# Mutating a nanobody against ribosomal protein bL17

The nanobody covered a mostly helical patch of large ribosomal subunit protein bL17. There, a small serine and alanine lay among charged side chains, with a glutamate-bearing loop on one side and a short turn leading into another helix nearby. All structures and binding outcomes described here were predicted by computation, and none came from an assay.

Target sequence: MSYRRLGLRSDHRRSVLRNSVTSLLKEEKISTTETRAKEIKRLTEKMITLGKRGDLHARRQAAAYIMSDEVVQKLFSDIAARYEERNGGYTRLVKTGYRKGDGAPMVMIELVE

Starting nanobody (VHH, 119 residues): EVQLVESGGGLVQAGGSLRLFCAASGFIYNVIWWAWLRQAPGKRREWVANINGDGKTHYAKSVKDRFTISRDNAKNTVSLQMNSLKPEDTAIYFCAKRDYGGGTVKRSWGQGTQVTVSS

Backbone model:
Amino acid sequence: MSYRRLGLRSDHRRSVLRNSVTSLLKEEKISTTETRAKEIKRLTEKMITLGKRGDLHARRQAAAYIMSDEVVQKLFSDIAARYEERNGGYTRLVKTGYRKGDGAPMVMIELVE
Amino acid sequence: EVQLVESGGGLVQAGGSLRLFCAASGFIYNVIWWAWLRQAPGKRREWVANINGDGKTHYAKSVKDRFTISRDNAKNTVSLQMNSLKPEDTAIYFCAKRDYGGGTVKRSWGQGTQVTVSS
């Protein structure tokens, strides 16, 4: 199963994670499955750390991952300033119930104020 | 090198107003953001407000609609108008500036100015 189909599943997962991180930074609140939430939290907090560094290397790393130039700009200005004196813990998870079709546990991820 | 000097702090009664100023001197770089932060006794320094290079402003929830950050590019200053002050606003207020120049981020802090709000 090291076939193109398995690679597409990995590419799909990476794409879903990238979209979710981009959306969380843009909207500051998203809903997702509990399974995904932990990874989205980790990746989003990594992006915020890059925004706080602010240098060219950090901006290039963030721009390679985040799928919107507008969101990169927001990260390095608004979000970076907001969290200048905070060291980690930029997001929180709130359990919101279960998805109707398959009963998957659902959470809301939000940027803390 | 950029130097920041805050002024305008003082003692004020609850419900009153103060305006803080921060003046930058030294090299002029491309502004990423100016910010005000504050540190109450025994607390860590926290963000209050920022104004970005494009002029957009953002505020902490605890000060929104009471505080206004504004910038004067010609004078290279930023100000914080603080209205409806509460004892909880008592803190040392710091100006911070982040600029981009020469491929690096330049980080500047002011010395702080005390604001005391009596009940």

Residues are numbered sequentially along each chain, without an antibody numbering scheme. Every mutation was in the binder, and each mutant was compared with the parent sequence, meaning the best design up to that point.

Mutant 1. W33E replaced a CDR1 tryptophan that rested against target Ser77, Ala81 and Glu84. The variant behaved in the prediction as a severely compromised binder and was set aside. No reliable binding arrangement emerged. Glutamate probably failed because it removed a broad ring and brought negative charge close to target Glu84.

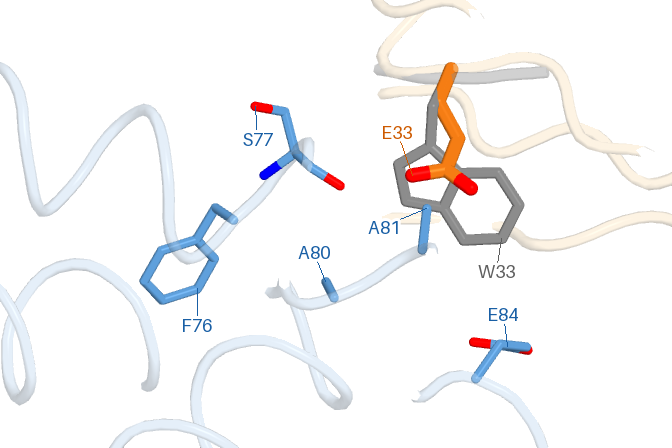
W33E is laid onto the parent's pose near target Ser77, Ala81 and Glu84, with the old side chain gray, the new one orange and target residues blue. These views use one predicted model apiece and draw its polar contacts as dashes; the text goes by what most predictions agree on, which may be fewer bonds.

Mutant 2. R98Y and R107Y changed CDR3 arginines that both formed salt bridges with target Glu84; Arg107 also hydrogen-bonded to the backbone of target Lys52 and Arg53. After these mutations, the binder was expected to bind far more loosely, and the parent sequence stayed. The mutant could not be placed with confidence. Losing positive charge around Glu84 was a plausible cause, though the two effects could not be separated.

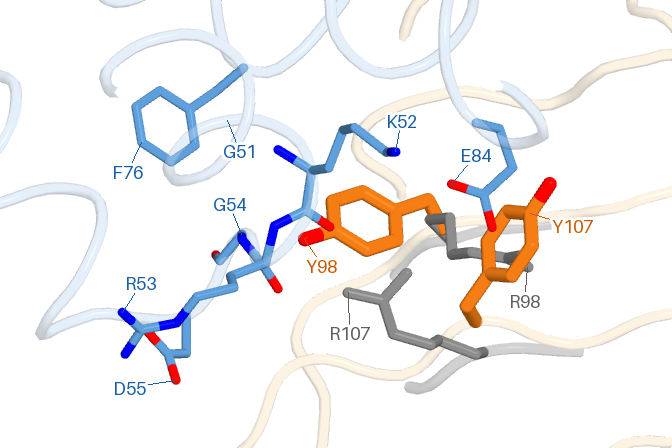
R98Y and R107Y are laid onto the parent's pose near target Lys52, Arg53 and Glu84.

Mutant 3. W33Y changed the ring lying on target Ser77, Ala81 and Glu84, while G103D changed a CDR3 glycine that only grazed target Leu56. When both were introduced, the modelled complex was tighter, and this mutant became the parent sequence. Tyr33 lay against target Ser77, Ala80 and Ala81 and hydrogen-bonded to Glu84. Asp103 leaned on target Leu56, and their backbones shared a hydrogen bond. Binder Asn50 and Asn52 gained hydrogen bonds to target Asp78 and Ser77, respectively, although binder Arg44 approached the similarly charged target Arg86. Better anchoring of CDR3 may have helped, but neither mutation was tested alone here.

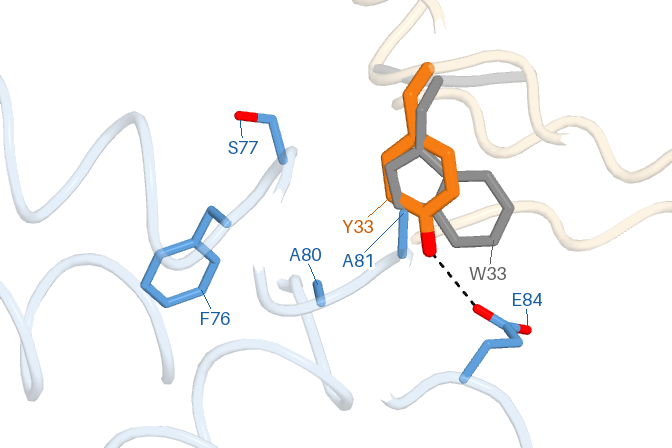
W33Y is shown with target Ser77, Ala80, Ala81 and Glu84.

Mutant 4. Y100H and V105K altered CDR3, where Tyr100 hydrogen-bonded to target Arg59 and Val105 touched target Gly54. The variant was predicted to be a poorer binder and was not kept. His100 found no lasting partner, while Lys105 formed a salt bridge with target Glu84. Binder Asp103 also lost its packing against target Leu56. Since binder arginines already served Glu84, another positive charge may have added too little to offset the losses.

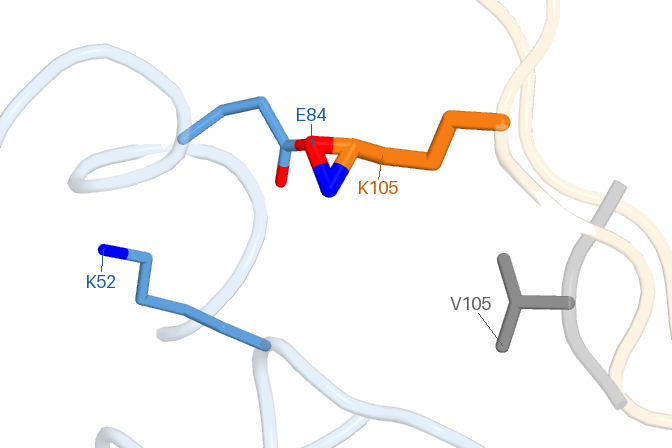
V105K is shown near target Lys52 and Glu84, with the parent laid onto the mutant's pose.

Mutant 5. Y33T removed the ring that covered target Ser77, Ala80 and Ala81 and bonded to Glu84, and D103L replaced the aspartate beside target Leu56. Afterward, the binder was expected to bind more loosely, so the parent sequence was retained. Thr33 hydrogen-bonded to the backbone of target Ser77, and Leu103 still touched Leu56 but lacked the backbone bond. Either reduced coverage of the helix or looser anchoring of CDR3 could have been responsible.

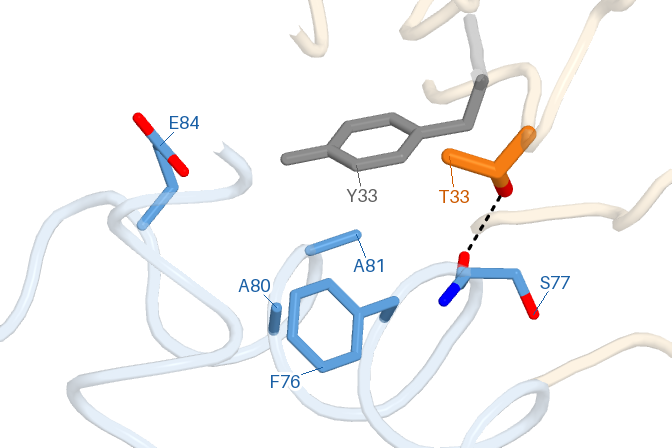
Y33T is shown with target Ser77, Ala80, Ala81 and Glu84.

Mutant 6. Y33I alone replaced the same tyrosine, which reached from target Ser77 to Glu84. With it, the predicted complex was far weaker, and the mutation was dropped. No dependable pose was found. Hydrophobicity alone was apparently insufficient, since branched isoleucine offers neither a flat face nor a hydrogen-bonding group.

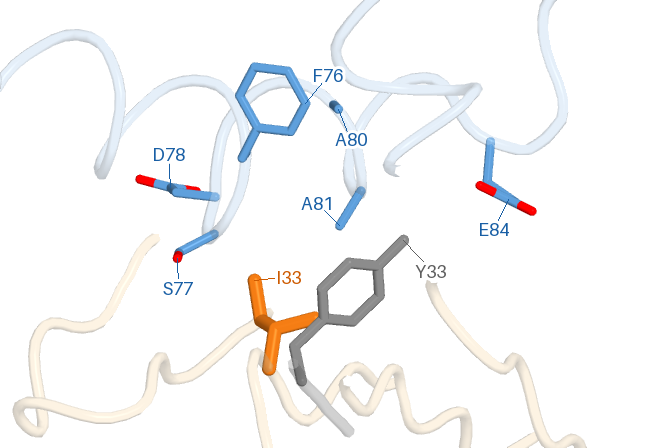
Y33I is shown with target Ser77, Ala80, Ala81 and Glu84.

Mutant 7. N50L changed a CDR2 asparagine that hydrogen-bonded to target Asp78 and touched Ala81, while R98S removed an arginine paired with target Glu84. In the model, this variant behaved as a badly compromised binder and was discarded. Its position on the target was uncertain. Each mutation removed a partner for an acidic target residue, so either could have contributed.

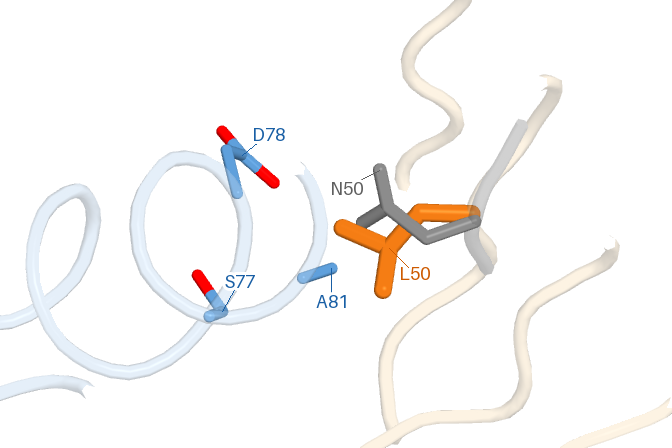
N50L is laid onto the parent's pose near target Ser77, Asp78 and Ala81.

Mutant 8. R98H changed only the CDR3 arginine at position 98, with its salt bridge to target Glu84. After R98H, the binder was predicted to bind much more loosely, and arginine stayed. The new contacts could not be established. Histidine is shorter and mostly uncharged at neutral pH, so it probably could not sustain the bridge.

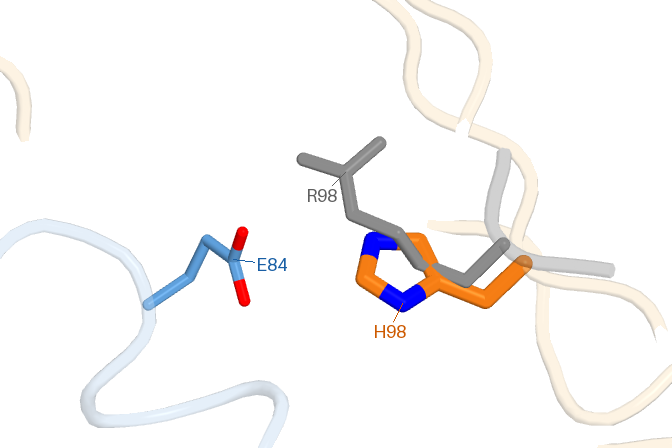
R98H is shown with target Glu84.

Mutant 9. N50R replaced the asparagine beside target Asp78 and Ala81, and Y100F removed the hydroxyl from the tyrosine bonded to target Arg59. When they were introduced, the computed complex was far weaker, and neither was kept. No convincing arrangement remained. Arginine might seem suited to Asp78, but its bulk may have crowded the helix; the missing hydroxyl could also have mattered.

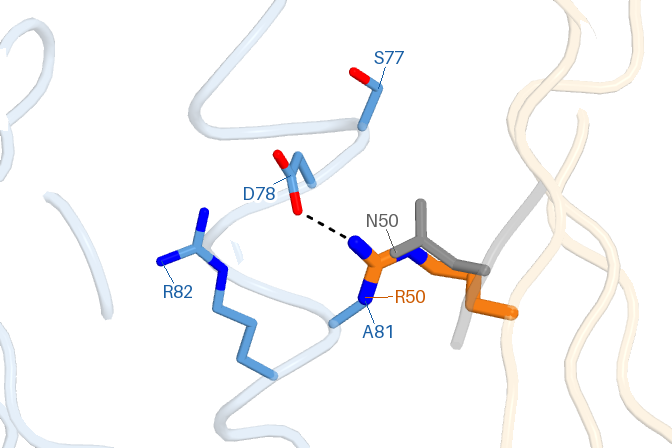
N50R is shown with target Ser77, Asp78, Ala81 and Arg82.

Mutant 10. N50L, now on its own, replaced the amide that bonded to target Asp78 and lay against Ala81. The variant was modelled as a compromised binder and was set aside. Leu50 touched Asp78 without a hydrogen bond, and binder Asn52 lost its bond to target Ser77. Leucine is close to asparagine in size, which pointed to polarity as the missing property. The loss was milder than in mutant 7, suggesting that R98S had added damage there.

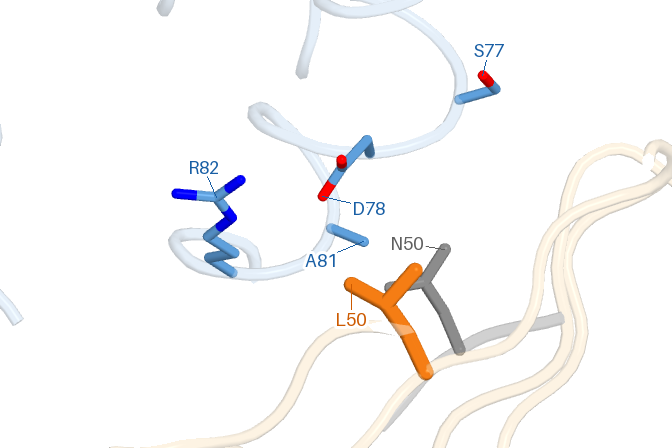
N50L is shown with target Ser77, Asp78, Ala81 and Arg82.

Mutant 11. N50R and Y100N replaced the hydrogen-bond partners of target Asp78 and Arg59, respectively. After these mutations, far looser binding was expected, and the parent sequence stood. No trustworthy pose was obtained. The resemblance to mutant 9 cast suspicion on Arg50, but both mutants also lost Tyr100, leaving the cause unresolved.

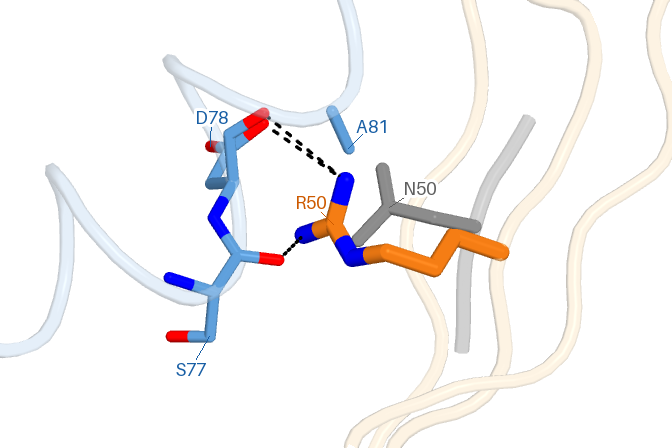
N50R is shown with target Ser77, Asp78 and Ala81.

Mutant 12. H58R changed a CDR2 histidine that touched and hydrogen-bonded to target Asp78. When it was introduced, the predicted complex was tighter, and the mutant became the parent sequence. Arg58 formed salt bridges with target Glu28 and Asp78 and lay against Arg82. Its reach and charge apparently outweighed both the nearby positive charges of target Lys74 and Arg82 and a lost bond between binder Asn52 and Asp78.

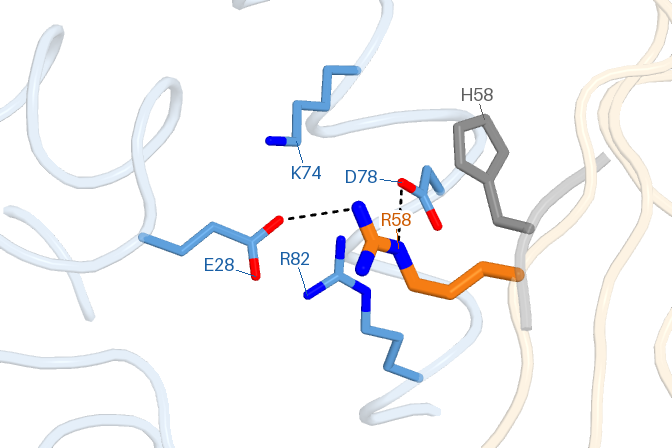
H58R is shown with target Glu28, Lys74, Asp78 and Arg82.

Mutant 13. Y33W returned tryptophan to the site where tyrosine touched target Ser77 and Ala81 and hydrogen-bonded to Glu84. The variant behaved as an improved binder in the prediction and became the parent sequence. Trp33 lay across Ser77, Ala81 and Glu84, and its larger face was probably worth more than the hydroxyl's bond. This hinted that G103D had supplied the gain in mutant 3, although position 58 had changed since then.

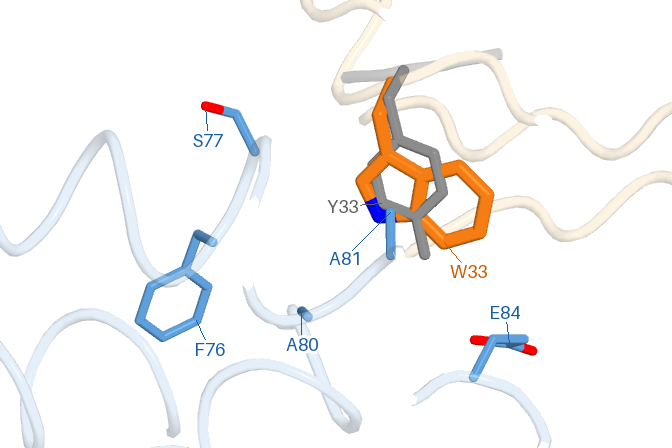
Y33W is shown with target Ser77, Ala81 and Glu84.

Mutant 14. V31L enlarged a CDR1 valine that had no persistent contact with the target. After V31L, the binder was expected to bind about as before, and valine was retained. Leu31 likewise found no partner, which probably explained the tolerance. Elsewhere, binder Tyr100 gained a hydrogen bond to the backbone of target Gly54, while binder Asp103 lost its backbone bond to target Leu56.

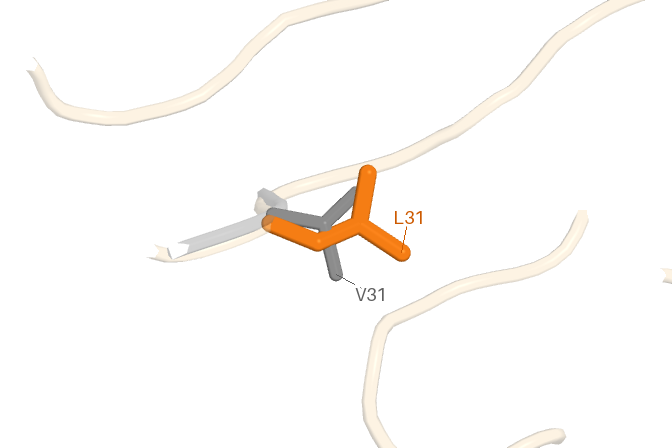
V31L is shown with no target residue close enough to be drawn.

Mutant 15. R58D reversed the charge of an arginine that, in this parent sequence, paired with target Glu28 and lay against target Arg82. With this mutation, the modelled complex was essentially no different in strength, so arginine stayed. Asp58 formed a salt bridge with Arg82 but sat near the negative target Asp78. This mixed patch seemed to offer either charge both a partner and a repulsive neighbor.

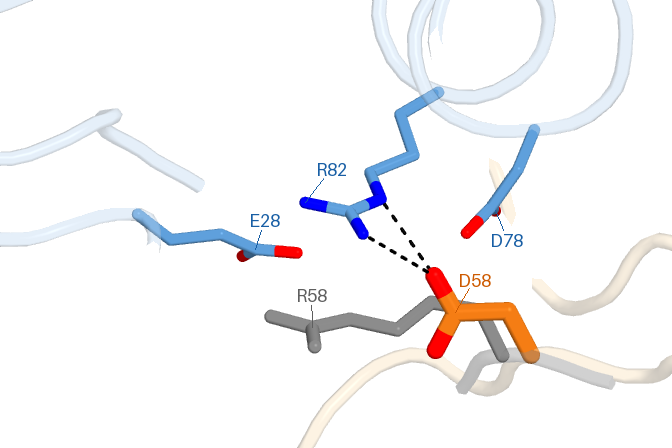
R58D is shown with target Glu28, Asp78 and Arg82.

Mutant 16. W33M put a flexible chain in place of the ring covering target Ser77, Ala81 and Glu84. The variant was predicted to be a greatly compromised binder and was dropped. It could not be positioned reliably. As with isoleucine, a nonpolar side chain apparently could not stand in for a rigid aromatic face.

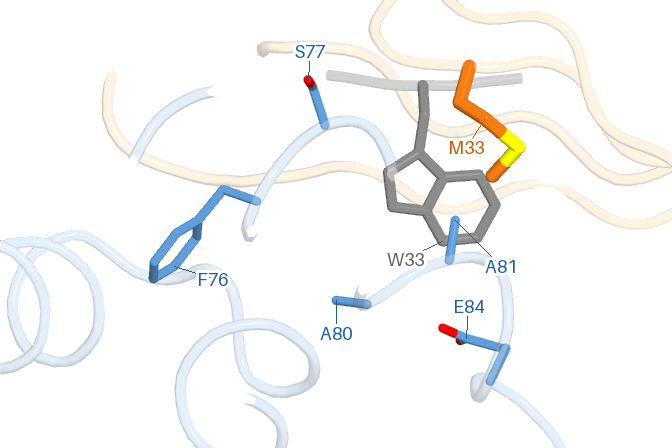
W33M is shown with target Ser77, Ala81 and Glu84.

Mutant 17. R58W replaced the arginine that bridged to target Glu28 and touched Arg82. After R58W, the binder was expected to bind more loosely, and the parent sequence was kept. Trp58 rested on target Ser77 and Asp78 with no salt bridge, and binder Asn50 bonded to the Ser77 backbone instead of Asp78. A bulky neutral ring probably suited this charged patch poorly.

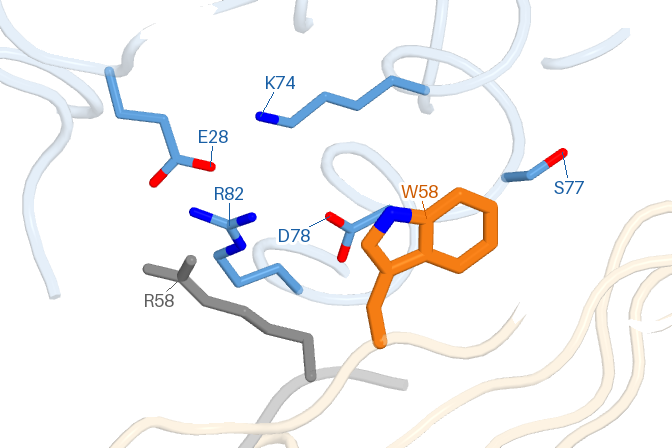
R58W is shown with target Glu28, Ser77, Asp78 and Arg82.

Mutant 18. W33Y changed the ring on target Ser77, Ala81 and Glu84, and D103P replaced the aspartate that held target Leu56 through packing and a backbone bond. When both were introduced, the computed complex was far weaker, and neither was carried forward. Tyr33 touched Ser77 and Ala81 and hydrogen-bonded to Glu84, while Pro103 kept the backbone bond but lost the packing. These modest contact changes did not explain so large a loss. Tyrosine and tryptophan alone had differed less in mutant 13, so proline probably added a cost, perhaps by constraining CDR3.

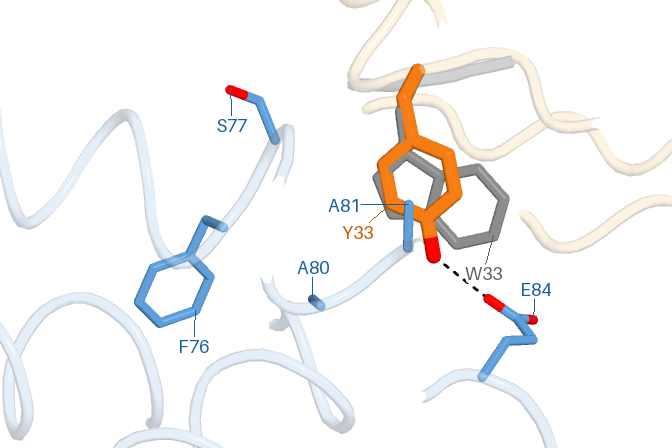
W33Y is shown with target Ser77, Ala81 and Glu84.

The best design was mutant 13, which differed from the start by H58R and G103D. It was predicted to bind far better than the starting nanobody, with a confidently modelled interface.

Final sequence: EVQLVESGGGLVQAGGSLRLFCAASGFIYNVIWWAWLRQAPGKRREWVANINGDGKTRYAKSVKDRFTISRDNAKNTVSLQMNSLKPEDTAIYFCAKRDYGGDTVKRSWGQGTQVTVSS

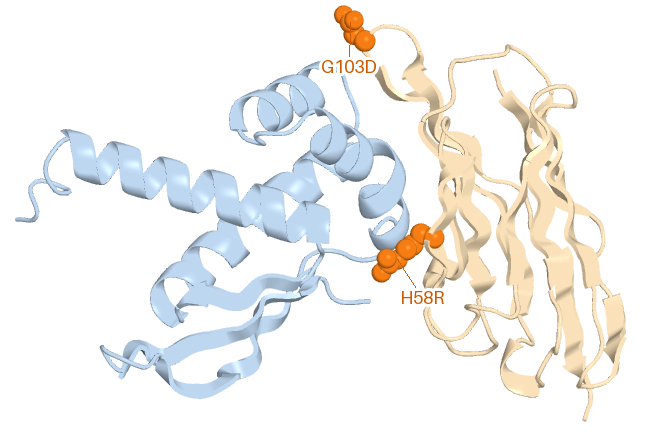
The whole final complex is shown with the target pale blue, the binder pale orange and the side chains changed by H58R and G103D as orange spheres.

For this target, the predictions favored an aromatic residue at binder position 33, preferably tryptophan, over target Ser77, Ala81 and Glu84. They also favored arginine at 98 to pair with target Glu84 and a small polar asparagine at 50 to bond with target Asp78. Position 58 did best with a charge, either arginine facing target Glu28 or aspartate facing target Arg82. Support for binder Asp103 beside target Leu56, Tyr100 beside target Arg59 and Arg107 at the backbone of target Arg53 was less direct, since each was mutated only in combination. Binder framework residues Leu37, Arg45, Trp47 and Trp109 completed the contact around target Arg82, Glu84 and Glu85 but were never varied.

The predictions argued against nonaromatic residues at 33, loss of the charge at 98, leucine at 50 and tryptophan at 58, and more tentatively against arginine at 50 and proline at 103.